Researcher: The target is an antitoxin, or possibly one domain of it, and the binder is a minibinder of 94 residues.

Target sequence: MDAISYTAARTNLAKTMEQVCEDHSPVIITRNKSQSVVMISLEDYEALQETAYLLRAPKNARRLLESVAELEQGGGQEKELLE

Starting design: SEKLRKRALKILKKDIKQLKKDIKDSKGSKEKQEGYKESRELLKKMLKAVKKGKIKKAHRYQEKARRIAVKNELSDDLRISLAILRMIFLKMMQ

This is the structural model for those sequences.
Amino acid sequence: MDAISYTAARTNLAKTMEQVCEDHSPVIITRNKSQSVVMISLEDYEALQETAYLLRAPKNARRLLESVAELEQGGGQEKELLE
Amino acid sequence: SEKLRKRALKILKKDIKQLKKDIKDSKGSKEKQEGYKESRELLKKMLKAVKKGKIKKAHRYQEKARRIAVKNELSDDLRISLAILRMIFLKMMQ
Repeated sequence: MDAISYTAARTNLAKTMEQVCEDHSPVIITRNKSQSVVMISLEDYEALQETAYLLRAPKNARRLLESVAELEQGGGQEKELLE
Repeated sequence: SEKLRKRALKILKKDIKQLKKDIKDSKGSKEKQEGYKESRELLKKMLKAVKKGKIKKAHRYQEKARRIAVKNELSDDLRISLAILRMIFLKMMQ
């Protein structure tokens, strides 16, 4: 997750918001060591809340996690070498 | 990837069929019935977009369907499917 300073975020606020929304990539905004926040798109935040809701029920959590495992196995597994 | 696209198409086709039954089974709640009808139309648009390779558009339809499912407290089965579809679309847009 990328981090930018408060000054950079303030200077480029609209562009930063557009990039966060378009890229679905939250950014950390640092003001000082103890005051850091995350800028996240509203859509991604709502989707995170939905995932948290689904995970509260063990039956739903099992189904969701099984589907994630299937996606990772089928979505980019190393091709078996044909040496 | 083609595997991700095929997985999304399979999920969408199954959900569109199930939503037809959900519309019928929800006649006791007009709000839920309209939510299921609207969701089914969005999933049809999503299916069409995926077939055309327009994944950003498919993702926008998924976001709308998720909001409807949350607002109208639609089935967990649909909400889980929508969560999986979102993960697929985000991976495809990387």

What is the site like?

Modeller: It is mostly helical. The target presents an acidic stretch, with E43, D44, E46 and E50, followed by a more hydrophobic one, with Y53, L54, L64, V68 and L71 around polar N60, R63 and S67. The binder meets it mainly through helices 3 and 4. All structures and binding outcomes here are computed predictions, not measurements. Each step is compared with the working design, and its replacements are carried forward only if it improves on that design.

Researcher: The first step is I to V at position 80, in helix 4, where isoleucine rests against the target's L54, N60 and R63. What happens?

Modeller: Predicted binding is stronger, so V80 enters the working design. Valine keeps those neighbours and adds the target's L64, while binder R79 gains contact with target L54. The smaller side chain probably lets the helix settle more snugly.

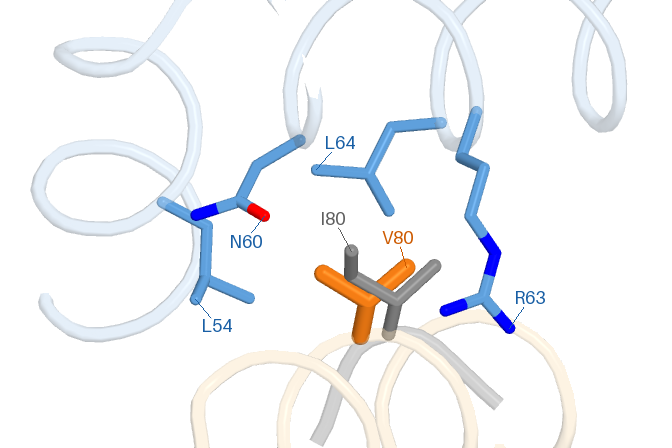
I to V at position 80 beside target L54, N60, R63 and L64, with the old side chain gray, the new one orange and target residues blue. In every panel, a dashed line is a polar contact in that particular model; some don't hold up in repeat predictions, and the text doesn't count them.

Researcher: What about D to L at position 77 with I to L at position 84? In helix 4, D77 forms a salt bridge with target R63, and I84 lies against target S67.

Modeller: Computed binding goes down. Both leucines touch the same partners, but the salt bridge is gone, and binder R7 loses contact with target S67 and E70. Leaving the arginine without its countercharge is a plausible cost, though either replacement could be responsible.

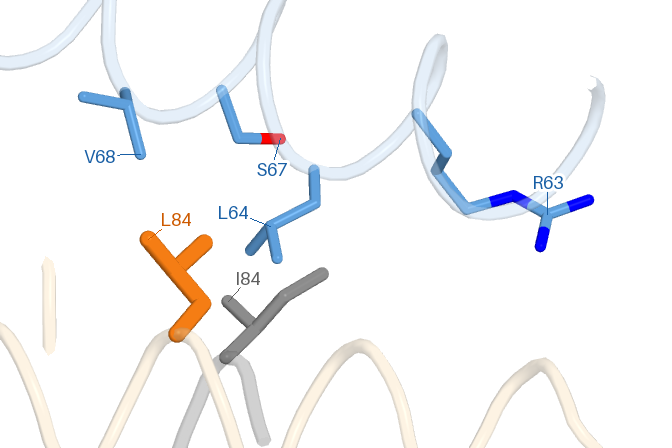
I to L at position 84, with target R63, L64, S67 and V68.

Researcher: In helix 3, take R to M at position 66 and R to K at position 67. Both arginines pair with target E46, and R66 also lies along target A47 and E50.

Modeller: This is expected to be a weaker binder. M66 retains only target E50, and K67 hardly reaches target E46. Methionine has no charge and lysine is shorter than arginine, which may explain why both salt bridges disappear.

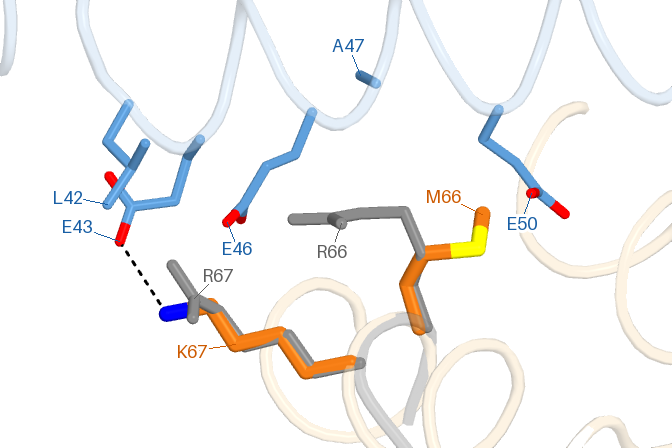
R to M at position 66 and R to K at position 67, with target L42, E43, E46, A47 and E50.

Researcher: Next is L to M at position 4 with R to G at position 79. L4, in helix 1, grazes target L71. R79, in helix 4, bridges to target E50 and leans on target Y53 and L54.

Modeller: Predicted affinity is lower. M4 reaches target G75, but G79 only brushes target L54, and binder R66 and R67 lose their bridges to target E46. Glycine removes both charge and packing surface and tends to destabilize helices, making it the likelier cause.

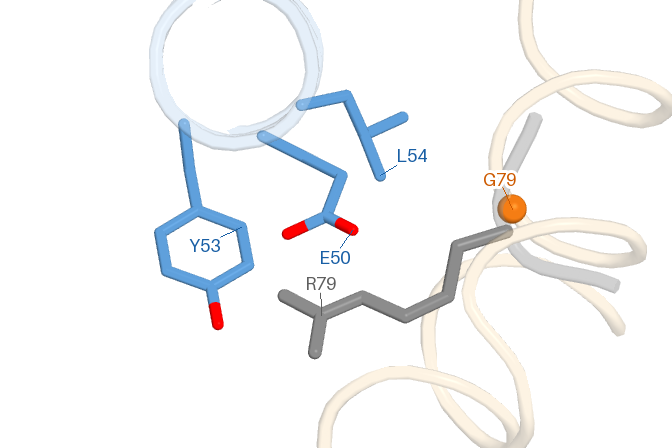
R to G at position 79, with target E50, Y53 and L54.

Researcher: And I to V at position 88, where helix 4 meets target L71?

Modeller: That is predicted to be neutral. Valine still contacts the leucine, so the extra carbon of isoleucine seems dispensable. The working design keeps I88.

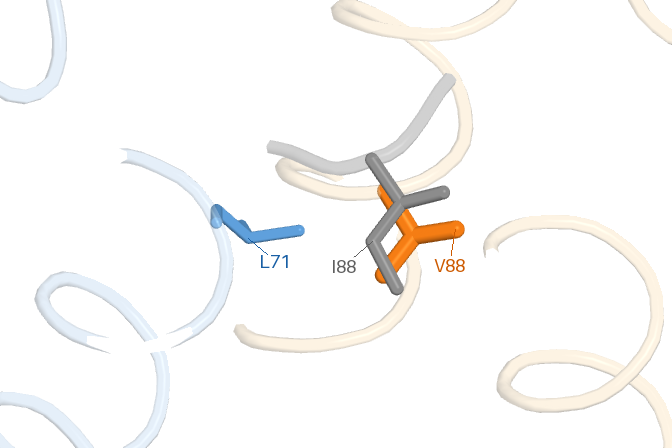
I to V at position 88, with target L71.

Researcher: How does V to E at position 80 fare? The valine sits among target L54, N60, R63 and L64.

Modeller: Predicted binding is much weaker. Glutamate hydrogen-bonds to the backbone of target L64 but no longer nestles against that residue, and binder D77 loses its bridge to target R63. Placing a charge between leucines is probably costly, even with an arginine nearby.

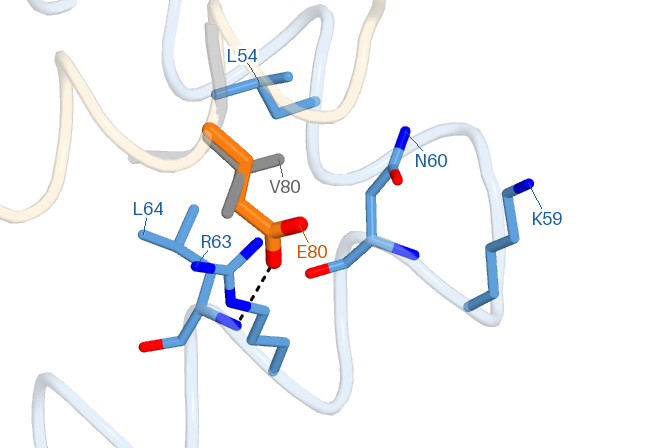
V to E at position 80, with target L54, K59, N60, R63 and L64.

Researcher: Consider R to K at position 67 with R to Y at position 79. R67 pairs with target E46, while R79 pairs with target E50 and touches target Y53 and L54.

Modeller: The pair is predicted to be strongly deleterious. No reliable bound arrangement emerges, so the new contacts are unknown. Disturbing both arginines may undermine recognition of the acidic stretch, but that is tentative.

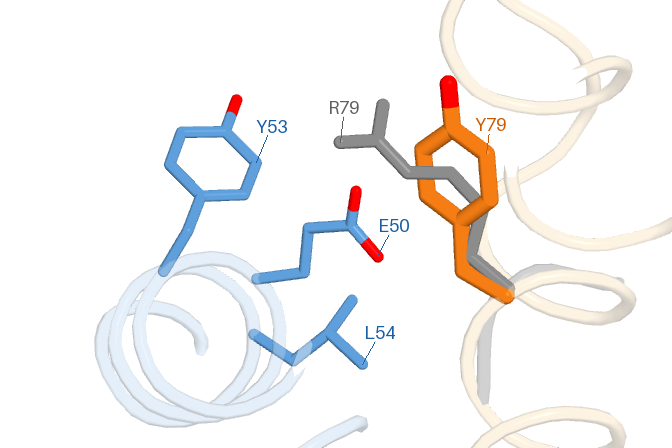
R to Y at position 79, with target E50, Y53 and L54.

Researcher: What about K to E at position 3, in helix 1? The lysine skims target G74 and G75.

Modeller: Computed binding is essentially unchanged. Glutamate lies against target G74, and binder R7 loses contact with target S67. Charge seems to matter little at this edge.

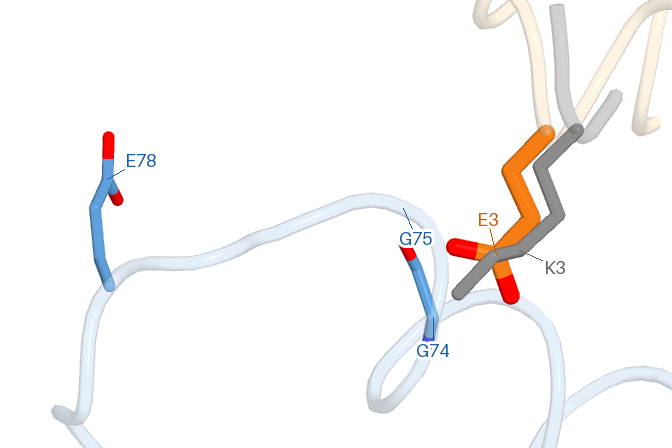
K to E at position 3, with target G74, G75 and E78.

Researcher: And E to K at position 73, a loop residue with no consistent target partner?

Modeller: Predicted affinity stays about the same. Lysine finds no partner either, which probably explains why the charge reversal is tolerated.

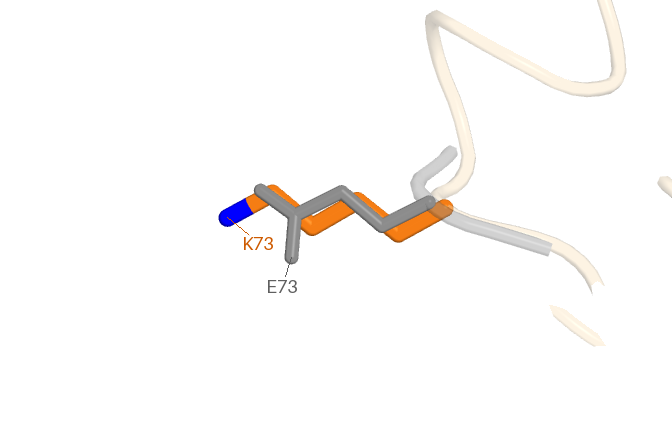
E to K at position 73, with no target residue close enough to draw.

Researcher: Take K to Y at position 91, where the lysine in helix 4 rests on target L71.

Modeller: The replacement is predicted to be neutral. Tyrosine keeps that contact and extends to target G75, but the added surface at the rim apparently contributes little. K91 stays.

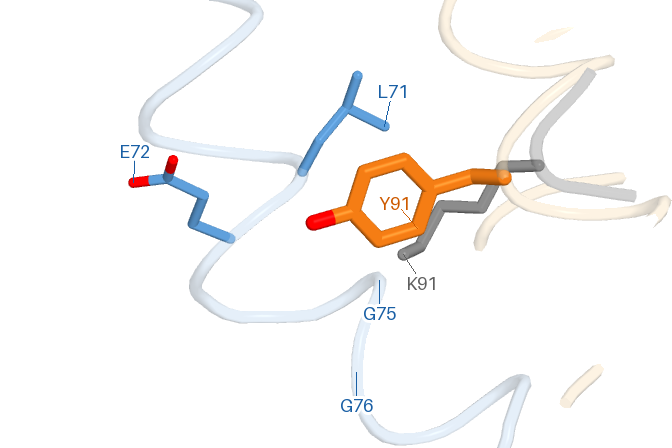
K to Y at position 91, with target L71, E72, G75 and G76.

Researcher: Now D to L at position 76 with I to L at position 88, both in helix 4. D76 hydrogen-bonds to target N60, and I88 touches target L71.

Modeller: Computed binding goes down. L88 retains its partner, whereas L76 only grazes target Y53, L54 and N60. Leucine's side chain cannot hydrogen-bond, so position 76 is the likelier source, although neither replacement appears alone.

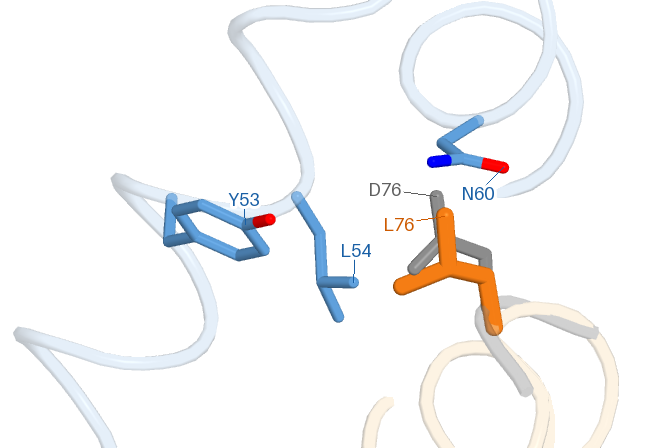
D to L at position 76, with target Y53, L54 and N60.

Researcher: What of H to I at position 59 with D to E at position 76? H59, in helix 3, brushes the target's loop residue H24, and D76 bonds to target N60.

Modeller: Predicted affinity is higher, and both join the working design. I59 settles against target H24, as does binder M93, while E76 hydrogen-bonds to target Y53 and N60. Closer packing at the loop and glutamate's longer reach may each help, but their shares cannot be separated.

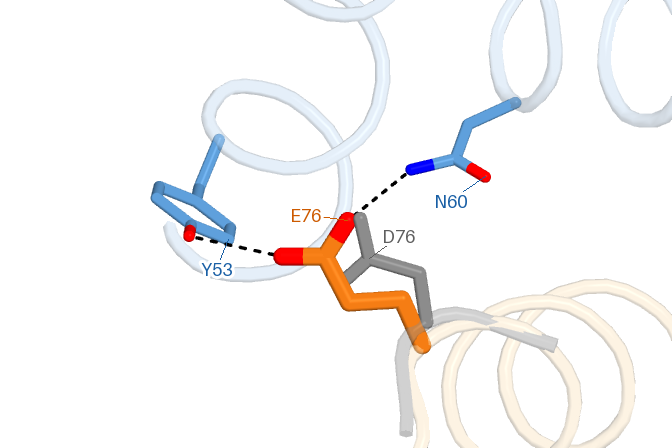
D to E at position 76, with target Y53 and N60.

Researcher: And G to D at position 28, in a loop that makes no lasting contact with the target?

Modeller: Predicted binding holds level. Aspartate also stays clear of the interface, so G28 remains.

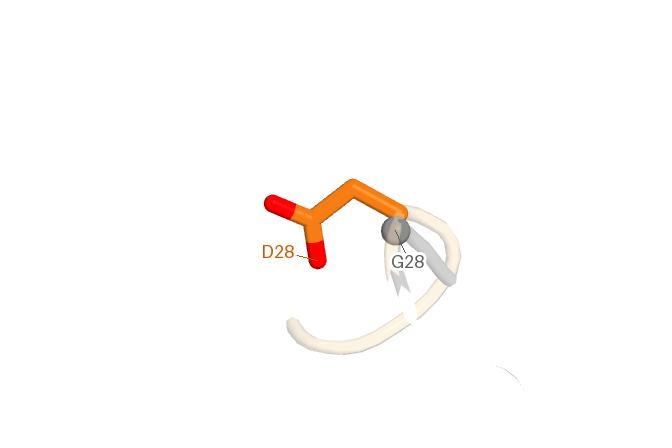
G to D at position 28, with no target residue near enough to show.

Researcher: Next, E to D at position 63 with A to Q at position 83. Binder E63, in helix 3, touches target E43, its charge close to that residue and target D44. A83, in helix 4, scarcely reaches target T51, L54 and L64.

Modeller: The pair is predicted to be beneficial and is carried forward. D63 still touches target E43 without the close approach of like charges. Q83 hydrogen-bonds to target T51 and the backbone of target A47, and lies against target E50. Less repulsion and a better-filled polar gap are both plausible reasons.

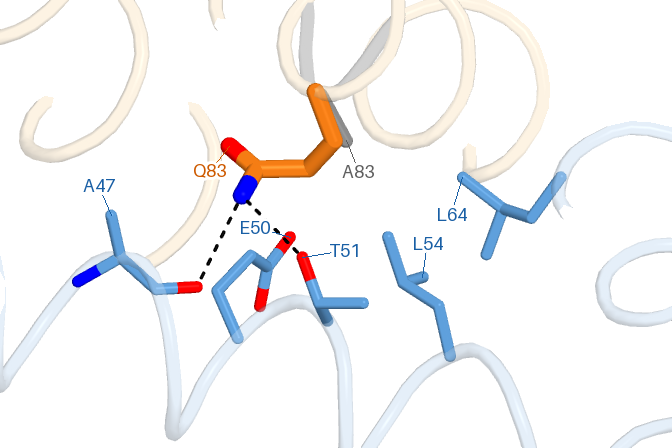
A to Q at position 83, with target A47, E50, T51, L54 and L64.

Researcher: In helix 4, take D to E at position 77 and R to F at position 86. D77 bridges to target R63, while R86 bridges to target D44 and touches target A47.

Modeller: This is expected to be a far weaker binder. E77 keeps only a backbone hydrogen bond to target R63, and F86 keeps only target A47. Binder R67 also loses a bridge to target E43, and binder D63 sits near target E43 and E46. Lost charge pairing and added repulsion probably combine.

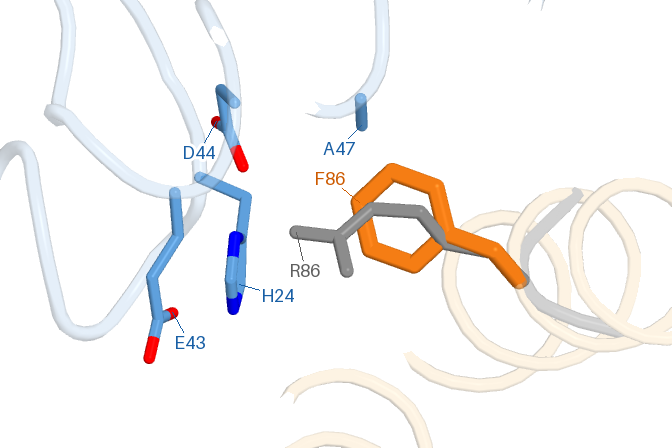
R to F at position 86, with target H24, E43, D44 and A47.

Researcher: What about K to S at position 3 with D to R at position 63? K3 grazes target G74, and D63 touches target E43.

Modeller: Predicted binding is weaker. S3 remains marginal, and binder R63 gains a salt bridge to target E43. However, binder K56 loses its bridge to target D23, binder I59 leaves target H24, and binder R66 leaves target A47. The bulky arginine may displace helix 3, though its effect is not isolated.

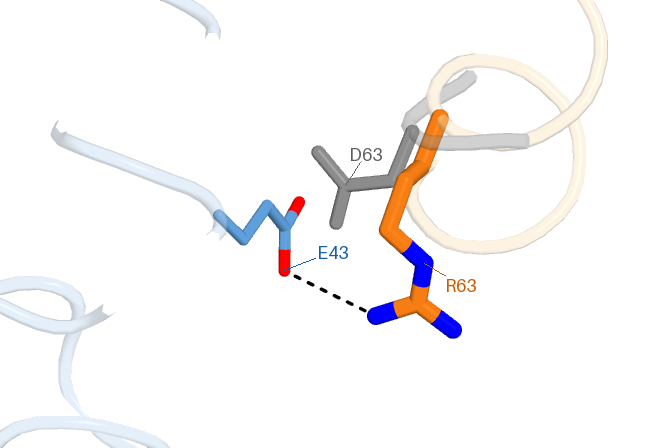
D to R at position 63, with target E43.

Researcher: Then V to L at position 80 with S to M at position 81, in helix 4? V80 contacts target L54, N60, R63 and L64, and S81 brushes target R63.

Modeller: Predicted affinity is lower. L80 loses target L64, M81 adds little, and binder D77 loses its backbone hydrogen bond to target R63. Isoleucine lacked both contacts too, suggesting that valine's size suits this spot, though methionine may share the cost.

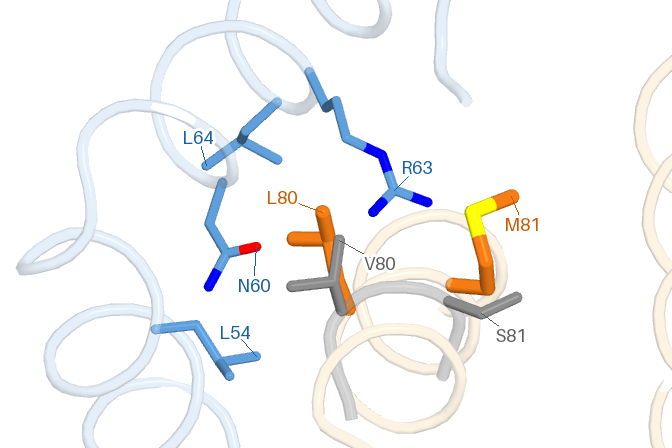
V to L at position 80 and S to M at position 81, with target L54, N60, R63 and L64.

Researcher: And K to H at position 3, where the lysine skims target G74?

Modeller: Computed binding hardly moves. Histidine makes no persistent contact, again suggesting that this position contributes little.

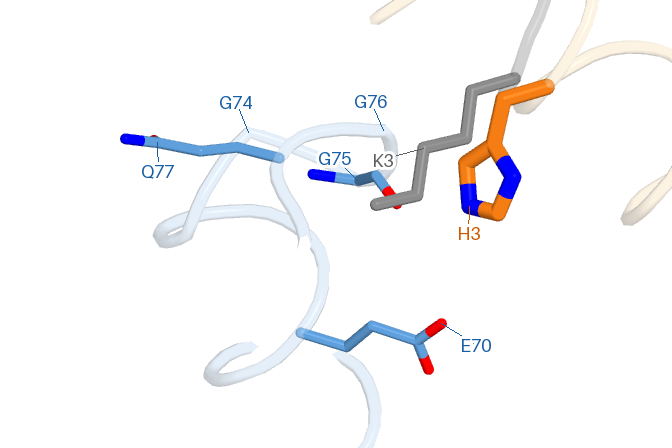
K to H at position 3, with target E70, G74, G75, G76 and Q77.

Researcher: Take R to H at position 66 and R to H at position 86. R66 bridges to target E46 and lies along target A47 and E50. R86 bridges to target D44 and touches target A47.

Modeller: Computed binding goes down sharply. H66 retains only target E50, H86 hardly reaches its partners, and binder K56 and M93 lose contact with target D23. Histidine is shorter and mostly uncharged, so it probably cannot stand in for arginine against these carboxylates.

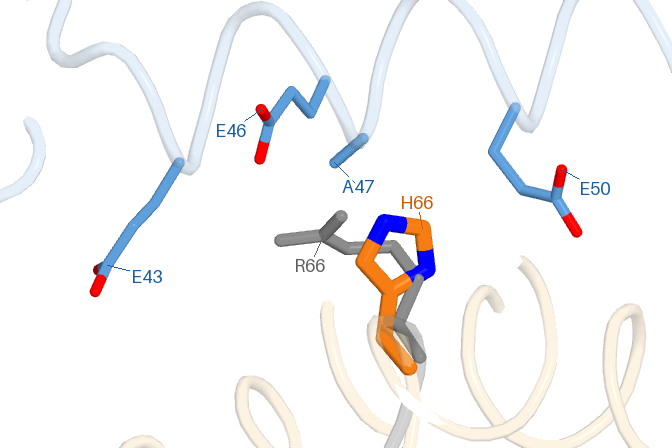
R to H at position 66, with target E43, E46, A47 and E50.

Researcher: Which design is best overall?

Modeller: The one carrying I59, D63, E76, V80 and Q83. Its predicted binding is far stronger than the starting design's, and its interface is modelled with confidence.

Final design: SEKLRKRALKILKKDIKQLKKDIKDSKGSKEKQEGYKESRELLKKMLKAVKKGKIKKAIRYQDKARRIAVKNELSEDLRVSLQILRMIFLKMMQ

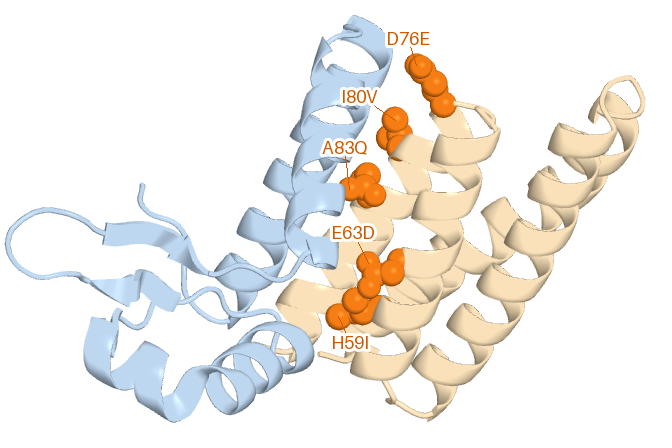
The whole final complex, with the target pale blue, the binder pale orange and side chains that differ from the start as orange spheres.

Researcher: What does this target want from a binder?

Modeller: The predictions favor arginines at binder positions 66, 67, 79 and 86, facing target E43, D44, E46 and E50. Every step that replaces any of them lowers predicted binding, though always with two replacements at once. The clearest single preference is valine at position 80, against target L54 and L64.

Around that, the predictions favor aspartate at 77 for target R63, glutamate at 76 for target Y53 and N60, glutamine at 83 for target T51, isoleucine at 59 for target H24, and a short aspartate at 63, all on evidence from paired replacements. Hydrophobic residues at binder positions 84, 87 and 88 cover target S67, V68 and L71, while positions 3, 28, 73 and 91 tolerate the single replacements tried.

The predictions argue against glutamate or extra bulk at 80, hydrophobic replacements for the acids at 76 and 77, and adding a salt bridge at the expense of neighbouring contacts.